# Reading a minibinder interface on a TIM barrel

A phenylalanine near the start of the target chain meets a cluster of greasy binder side chains. The target is a TIM barrel protein from Bryobacterales, possibly one domain of it, and the binder has 94 residues in four helices. Every structure and binding effect here is a computational judgement of a modelled interface, not a measurement.

Target: MTRKDFLVSAAAMPAVLSAQSTEQKVQRKNRIKQGVCGGVFGRNMPFEERAKQAARLGAHCYDLTQPEQWPILKKYGLVPNMTAGGGKLTDACNDKTLHDAIRAQFKENLPRAKKEGIPNVITFSGNRRGKSDEEGMDNCLLVLKDVIKLAEDNEVTICMELLNSKVDHKDYQCDHAKWGVELCKRVGSPRFKLLYDIYHMQIMEGDIIRTIRDNIQYFGHFHTAGNPGRHQFDDTQEMNYKGIAQAIVDTGYTGYMSHEYSPSQGKDPIATLDEMMRICDV

Starting binder: GPEEAKKLVKKMKKKMKKIVKEIKKNGINPKLVKKVKKLFREKLKDFVKEFGDDLDEKDIKLFMNAFMMILTELVENDPDDDNPDSSKILIQLQ

Predicted complex (target, then binder):
């Protein structure tokens, strides 16, 4: 066995049993470009099968993947999306001591995203750790101003994620749309936007459709999930995703909206994802 | 042969699973990054022992890619973890 045979075997170690699929591709209206995060497939599906099924169900992009996974996504016509930009969820742009490292990360990640056809990279505010809203915003602005020209030159959008600090991400700073929108205004570039995570913003402030209509120019991407529970949108959850999807379409938004939930135990992940995409295919 | 490769991969997976559980429990921190880097170096050394001395920079990159693919699959296909945010942990590893 050669070195390359071992490395190929190690990379493909989840046994991909290729049952030749003759399953028919699902047709969508595509008035909104839907995508996925890996969690929608549950916990027992190899990555290539996830990519194949996402494409068959009409997904346009696949969020939050590693560079080693991008060739597989492209094999199935999926756009890698919301890949690494700079910082990590808890320790990121609001911490000036991290700015040298964050600049280095954007310097690597933005040109690579251009080369790979990746439209959006993700960043984070980090946790407050006692910083006021204004101090946190001033700190984020410093590092974002340093990298935004590179984003513009590479035609890649940096999206800072709005997350809930009430339940899932205690102490996270970018936890209200108003704060995130003000940061976008101060950066002053169409290449810095928010990832408006509908699940997280329902928990923090609700008023989803009005917030989208009033601020669509500052939203570069959307994530979905049901609330409560962060599962599929069925009768156990409170949000009207058909109405939310229609509101997004009505603004003229041309970006992506990706599903980021875990299917409830006992549900077929593929049938569930098909239904979620049908609901949003307004 | 093929059976020796399967045994090496299985041993690597077992150590990686312990690291994945620690990442999910405690988050990524400098101590954990050192553990991941140490495991990578140990397994690269095992790979060199098993497959010879003529590794070039391209072969080391292929090994790194294989290592990262296995780590990623272990995070994504973890039966004990239903948190959609787990993928965000991995995008922060270099």
């Amino acid at each position: 066995m050669t070195r390359k045979d071992f490395l190929v075997s190690a990379a493909a170690m989840p046994a991909v049993l290729s049952a030749q699929s003759t399953e028919q591709k699902v047709q969508r209206k595509n008035r909104i470009k839907q995508g996925v995060c890996g969690g929608v497939f549950g916990r027992n599906m190899p990555f290539e099968e996830r990519a194949k099924q996402a494409a068959r169900l009409g997904a346009h992009c696949y969020d939050l993947t590693q560079p080693e996974q991008w060739p597989i996504l492209k094999k199935y016509g999926l756009v890698p999306n919301m890949t690494a930009g700079g910082g990590k969820l808890t320790d990121a742009c609001n911490d000036k001591t991290l700015h040298d490292a964050i600049r280095a990360q954007f310097k690597e990640n933005l040109p690579r995203a251009k080369k790979e056809g990746i439209p959006n990279v993700i960043t984070f505010s980090g946790n407050r750790r006692g910083k006021s809203d204004e101090e946190g915003m001033d700190n984020c602005l410093l590092v974002l101003k340093d990298v935004i020209k590179l984003a513009e030159d590479n035609e890649v959008t940096i999206c800072m994620e709005l997350l809930n600090s009430k339940v899932d991400h205690k102490d996270y700073q970018c936890d209200h749309a108003k704060w995130g929108v003000e940061l976008c205004k101060r950066v002053g570039s169409p290449r810095f936007k928010l990832l408006y995570d509908i699940y997280h913003m329902q928990i923090m402030e609700g008023d989803i459709i009005r917030t989208i209509r009033d601020n669509i120019q500052y939203f570069g991407h959307f994530h979905t999930a049901g609330n409560p529970g962060r599962h599929q949108f069925d009768d156990t959850q409170e949000m009207n995703y058909k109405g939310i999807a229609q509101a997004i379409v009505d603004t003229g938004y041309t970006g992506y909206m990706s599903h980021e939930y875990s299917p409830s135990q006992g549900k077929d992940p593929i049938a569930t994802l098909d239904e979620m995409m049908r609901i949003c295919d307004v | 042969g093929p059976e020796e490769a399967k045994k090496l991969v299985k041993k690597m997976k077992k150590k990686m699973k312990k690291i994945v559980k620690e990442i999910k429990k405690n988050g990524i921190n400098p101590k954990l990054v050192k553990k991941v880097k140490k495991l990578f170096r140990e397994k690269l050394k095992d790979f060199v022992k098993e497959f010879g001395d003529d590794l070039d920079e391209k072969d080391i990159k292929l090994f790194m890619n294989a290592f990262m693919m296995i780590l990623t699959e272990l995070v994504e296909n973890d039966p004990d973890d239903d948190n959609p945010d787990s993928s965000k942990i991995l995008i922060q590893l270099q």

Each candidate adds binder substitutions to the incumbent, the best design so far, and is compared with it.

## Helix 3 and the following loop

What does Glu73Lys/Glu76Leu/Pro84Val/Leu90Ile do to the starting binder?

Prediction: Binding is greatly reduced, and the model cannot place the binder reliably. In the incumbent, Glu73 hydrogen-bonds to the backbone of target Phe47, and Pro84 rests against target Arg230, Glu260 and Tyr261. Reversing a charge or removing proline's rigidity could each be costly.

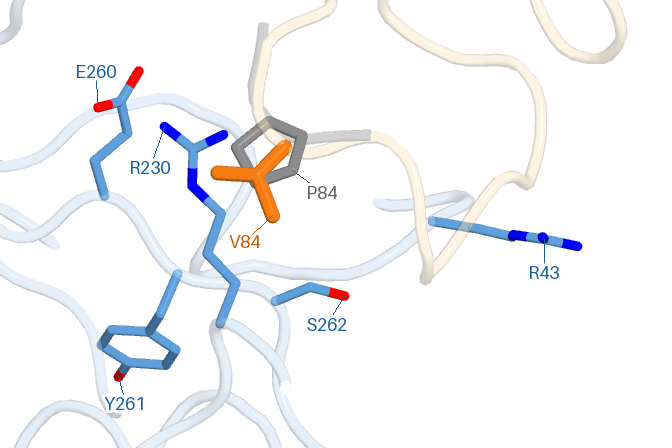
Pro84Val near target Arg230, Glu260 and Tyr261, with the old side chain gray, the new one orange and target residues blue. The close-ups each come from a single predicted structure, whose polar contacts are dashed; only those that persist from model to model count as bonds in the text.

How does Asp54Tyr/Met69His/Asp82Tyr/Ser87Trp fare?

Prediction: It is expected to hurt, leaving the pose uncertain. Binder Met69 lies against target Glu68 and Gln69, and Ser87 against target Leu64. Histidine is less pliable than methionine, and tryptophan may be too bulky for serine's place.

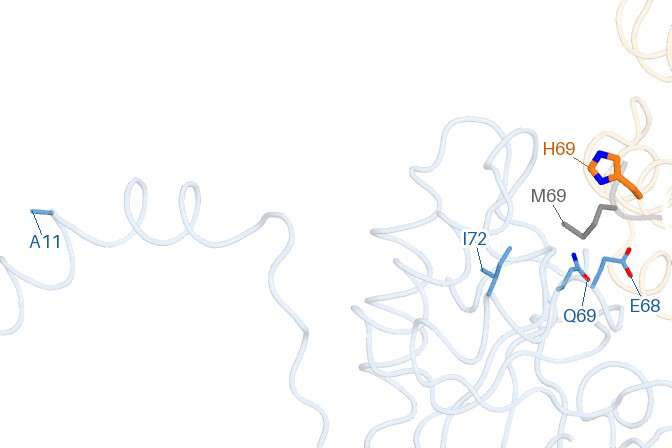
Met69His beside target Glu68 and Gln69.

What follows from Ala5Ser/Leu8Val/Asn65Lys/Pro84Phe?

Prediction: Binding is reduced, with no dependable pose. Binder Ala5 and Leu8 touch the target's phenylalanine, Phe6, and more polar or shorter replacements may cover it less well. The loop also loses its proline, so the cause remains open.

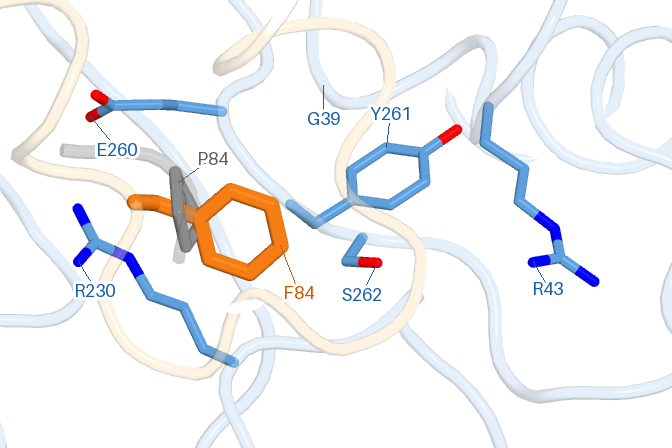
Pro84Phe near target Arg230, Glu260 and Tyr261.

What about Asn65Lys/Ile70Leu/Asp81Asn/Ser87Asp?

Prediction: Binding is greatly improved, and this becomes the incumbent. Lys65 keeps the contact with target Glu68, now with a complementary charge. Leu70 meets target Ala11 and Met13, where isoleucine met Ala10. Asn81 retains a backbone hydrogen bond to target Arg43, and Asp87 stays on target Leu64 despite the like charge of nearby Glu260.

Binder helix 1 gives up some contact with target Phe6 and Ala10, while its Glu22 and Lys25 gain salt bridges to target Lys88 and Asp91. No single substitution can take the credit.

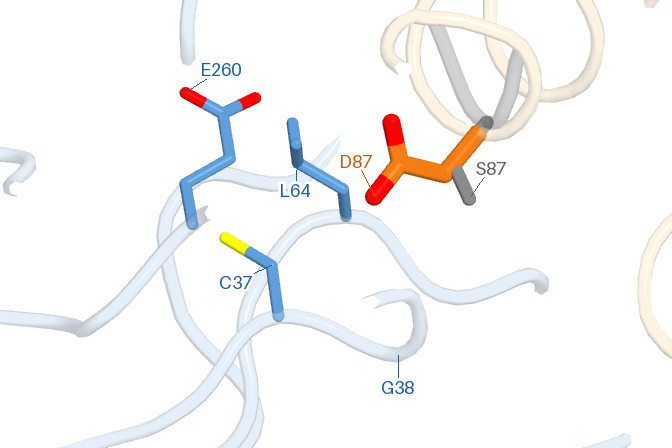
Ser87Asp near target Leu64 and Glu260.

Does Glu50Ala/Met68Ile/Met69His/Pro84Glu help or hurt?

Prediction: It is expected to hurt badly, and the placement becomes unreliable. Alanine shortens binder Glu50, which touches target Phe6. Glutamate at 84 might seem suited to target Arg230, but it lacks the ring that restrains the loop's backbone.

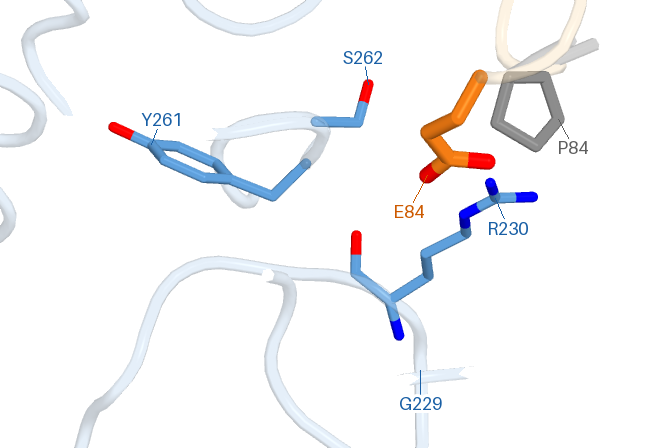
Pro84Glu near target Arg230 and Tyr261.

## Helix 4 and its approaches

What is the effect of Asp78Val/Leu90Met?

Prediction: Binding is sharply reduced, without a trustworthy pose. Binder Asp78 only grazes target Arg43, and Leu90 bonds to target Gln66 through its backbone, which methionine could also do. These contacts do not explain the loss.

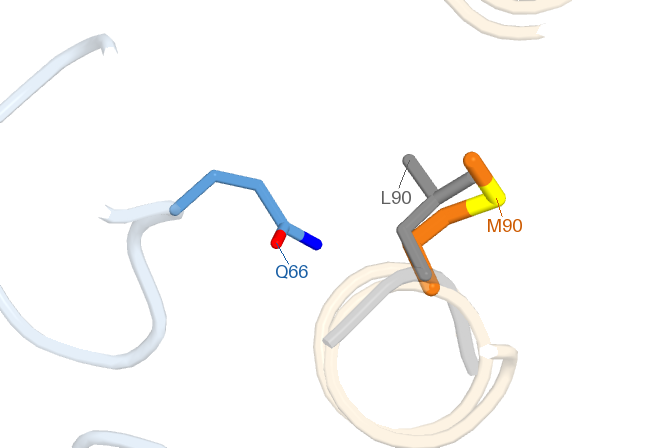
Leu90Met beside target Gln66.

How does Glu73Lys/Gln92Leu compare?

Prediction: Binding is much reduced, and no pose is convincing. Binder Gln92 lies against target Lys88 and hydrogen-bonds to the backbone of target Leu89, a bond leucine's side chain cannot make. Reversing the charge of binder Glu73, now against target Met13, may also contribute.

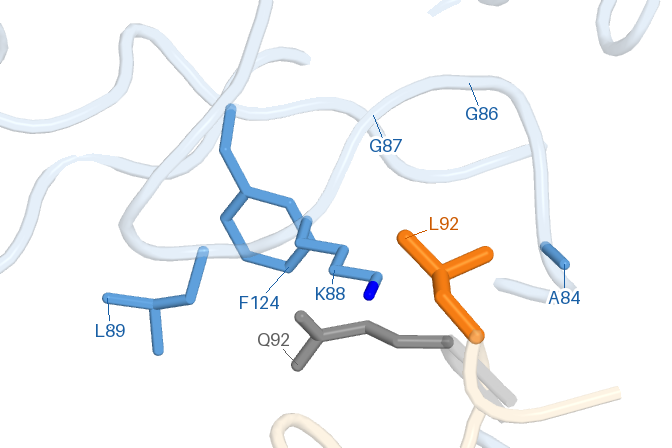
Gln92Leu near target Lys88 and Leu89.

## The face against the target's N-terminus

What happens with Glu50Met/Phe51Tyr in helix 2?

Prediction: A large reduction in binding is expected, with the binder's position in doubt. Both original residues touch target Phe6, and Phe51 also meets target Arg3. Tyrosine's hydroxyl may fit poorly there, or the helix may need the glutamate's charge.

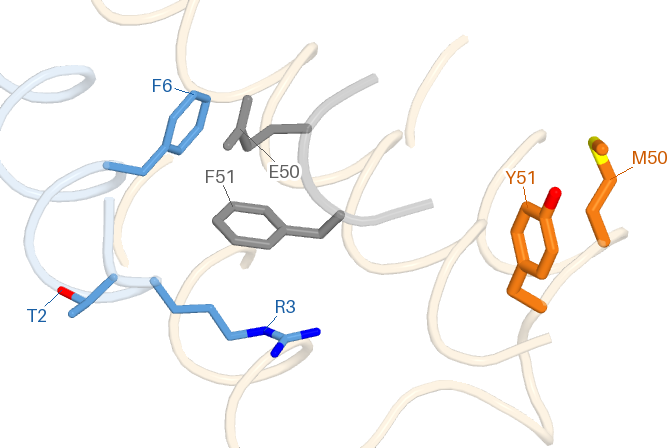
Phe51Tyr and Glu50Met, laid onto the earlier design's pose, near target Thr2, Arg3 and Phe6.

What does Lys43Trp/Leu70Ile bring?

Prediction: Binding is greatly reduced, and no firm pose emerges. Binder Lys43 hydrogen-bonds to the backbone of target Ala10, which a rigid tryptophan may not manage. Position 70 reverts to isoleucine, whose branch near the backbone may suit target Ala11 and Met13 less well.

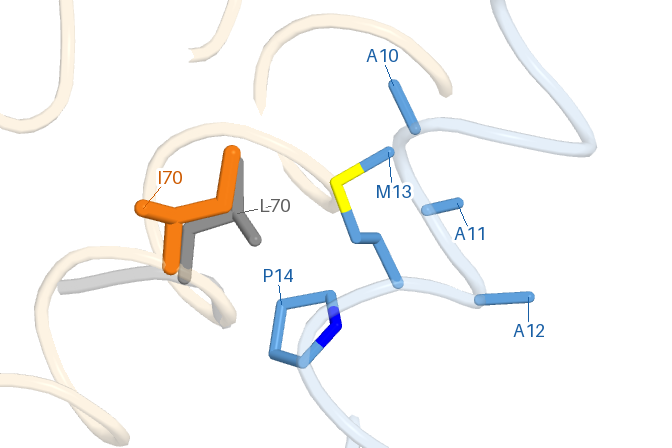
Leu70Ile near target Ala11 and Met13.

Where does Glu73Asn/Pro79Asp leave the design?

Prediction: It is expected to hurt severely, making the pose doubtful. Asparagine removes the charge and shortens the reach of binder Glu73 beside target Met13. Binder Pro79 only brushes target Arg43, so its role may be to shape the loop.

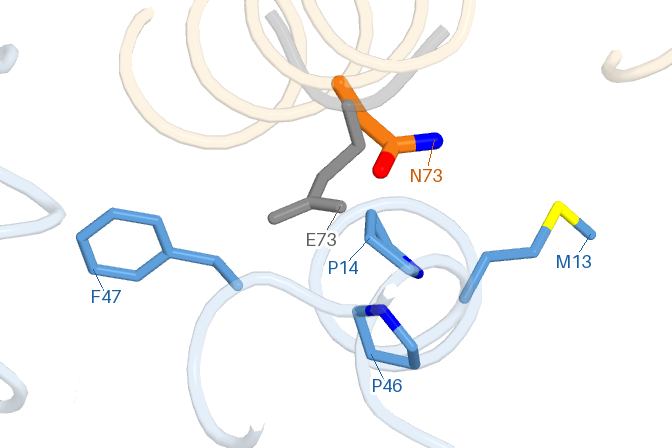
Glu73Asn near target Met13 and Phe47.

What results from Phe51Glu/Glu73Asp?

Prediction: Binding is heavily reduced. Binder position 51 no longer rests on target Arg3 and Phe6, nor 73 on target Met13, and neither new residue finds a steady partner. Both helix 1 salt bridges disappear too. Aspartate keeps the charge at 73, so lost reach, lost aromatic packing at 51, or both may be responsible.

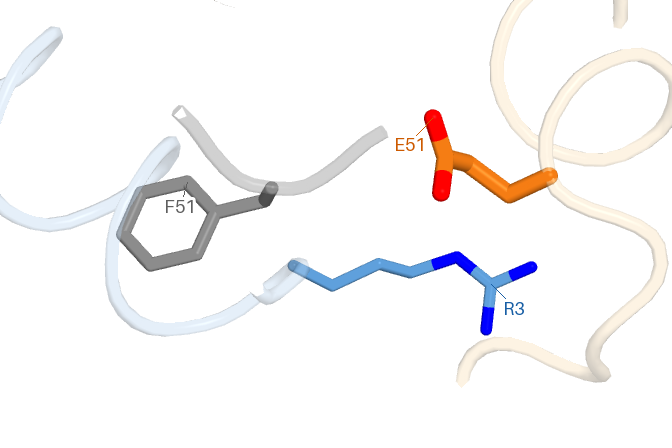
Phe51Glu near target Arg3, with the old binder laid onto the new pose.

## Along helix 3 and beyond

What does Glu76Met/Gln94Phe do?

Prediction: It is expected to help greatly and becomes the incumbent. Binder Glu76 only skims target Gly42, Arg43 and Arg50, whereas Met76 settles against target Gly38 and bonds through its backbone to target Arg50. A flexible nonpolar chain plausibly suits the surface that glycine leaves open.

Phe94 gives up glutamine's hydrogen bond to target Gln66 and has no steady contact, while binder Glu50 gains contact with target Met1. Methionine is the likelier contributor, though it is never tested alone.

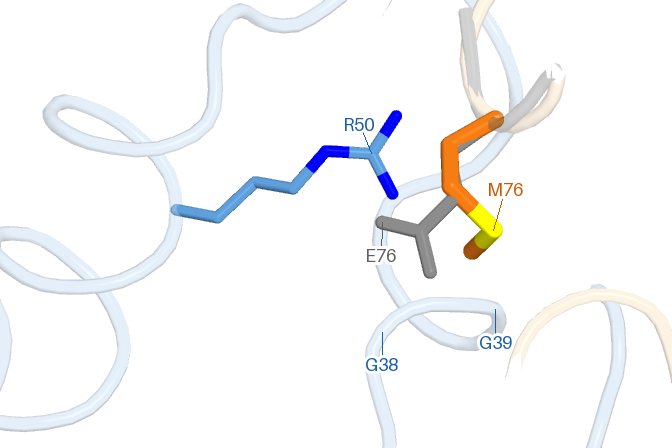
Glu76Met near target Gly38, Gly39 and Arg50.

How does Ile23Leu/Met69Val perform?

Prediction: Binding is improved, and both substitutions carry forward. Binder position 23 has no steady target contact before or after. Val69 keeps target Glu68 but lets go of Gln69, and binder contacts with target Met1, Thr2 and Leu7 thin out. The contacts do not explain the gain, which might come from packing within the binder.

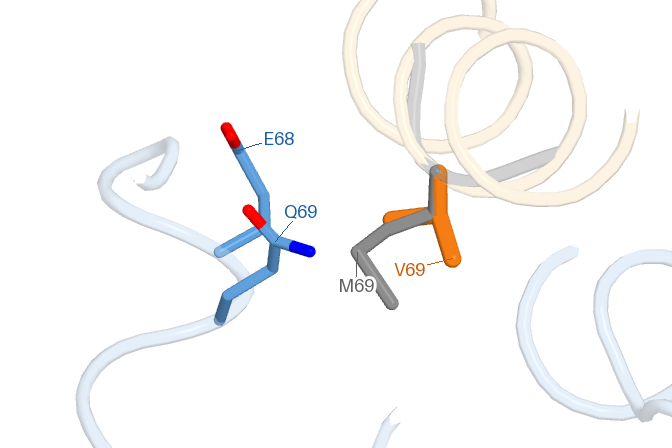
Met69Val beside target Glu68 and Gln69.

What is expected of Phe47Glu/Met68Tyr/Asn77Gly/Asn81Trp?

Prediction: Binding is drastically reduced, with no credible pose. Binder Phe47 covers target Phe6 and Leu7, a greasy patch ill suited to glutamate. Binder Asn77 hydrogen-bonds to target Arg50 and the backbone of target Asn44 and Met45, and glycine has no side chain to do so. Either loss could matter, as could the two added aromatics.

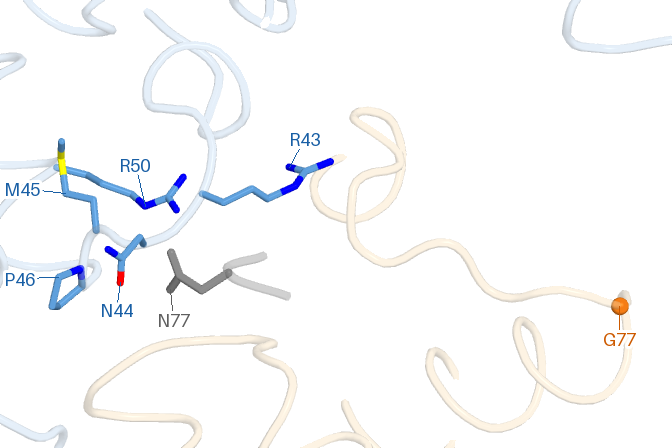
Asn77Gly, laid onto the earlier design's pose, near target Asn44, Met45 and Arg50.

What comes of Glu73Arg/Asn83Asp?

Prediction: It is expected to hurt substantially. In the incumbent, Glu73 again hydrogen-bonds to the backbone of target Phe47. Arginine instead bonds to the backbone of target Ala10, Ala11 and Ala12 and rests on Met13. Position 83 shifts from grazing target Arg43 to grazing Arg230.

Binder Lys65 loses target Glu68, and binder Asn77 loses its bond to target Asn44, despite packing gains elsewhere. New hydrogen bonds apparently need not repay the contacts they displace.

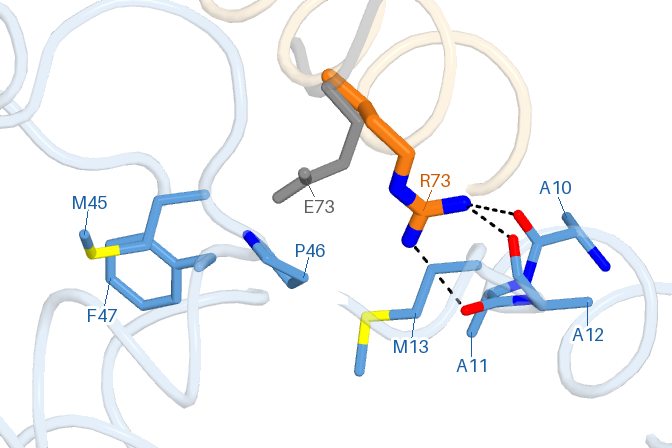
Glu73Arg near target Ala10, Ala11, Ala12, Met13 and Phe47.

## What this target wants

The best design carries Ile23Leu/Asn65Lys/Met69Val/Ile70Leu/Glu76Met/Asp81Asn/Ser87Asp/Gln94Phe. Its predicted binding is greatly improved over the start, and its interface is modelled with confidence.

Final binder: GPEEAKKLVKKMKKKMKKIVKELKKNGINPKLVKKVKKLFREKLKDFVKEFGDDLDEKDIKLFMKAFMVLLTELVMNDPDNDNPDSDKILIQLF

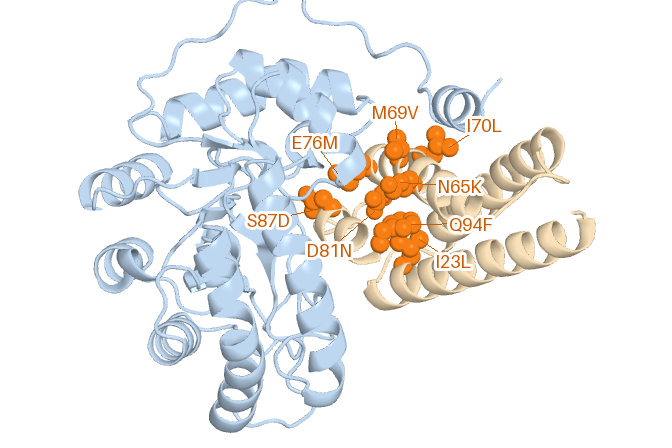
The whole final complex, with the target pale blue, the binder pale orange and side chains that differ from the start as orange spheres.

Because substitutions come in groups, position-by-position advice is an inference. The predictions favor phenylalanines at binder 47 and 51 over target Phe6, leucine at 70 against target Ala11, and flexible methionine at 76 against target Gly38. Near target Glu68, they favor binder Lys65 and a compact Val69.

Among polar contacts, they favor binder Glu73 and Asn77 for hydrogen bonds to the target backbone, and Gln92 for the backbone of target Leu89. Binder Glu22 and Lys25 pair with target Lys88 and Asp91. The final model also has untested salt bridges from binder Asp59 to target Arg3, Asp85 to target Arg230, and Lys88 to target Glu161 and Glu260.

The predictions argue against replacing binder Glu73, Pro84 or Leu90, placing histidine at 69, or putting a charge on either phenylalanine position facing target Phe6.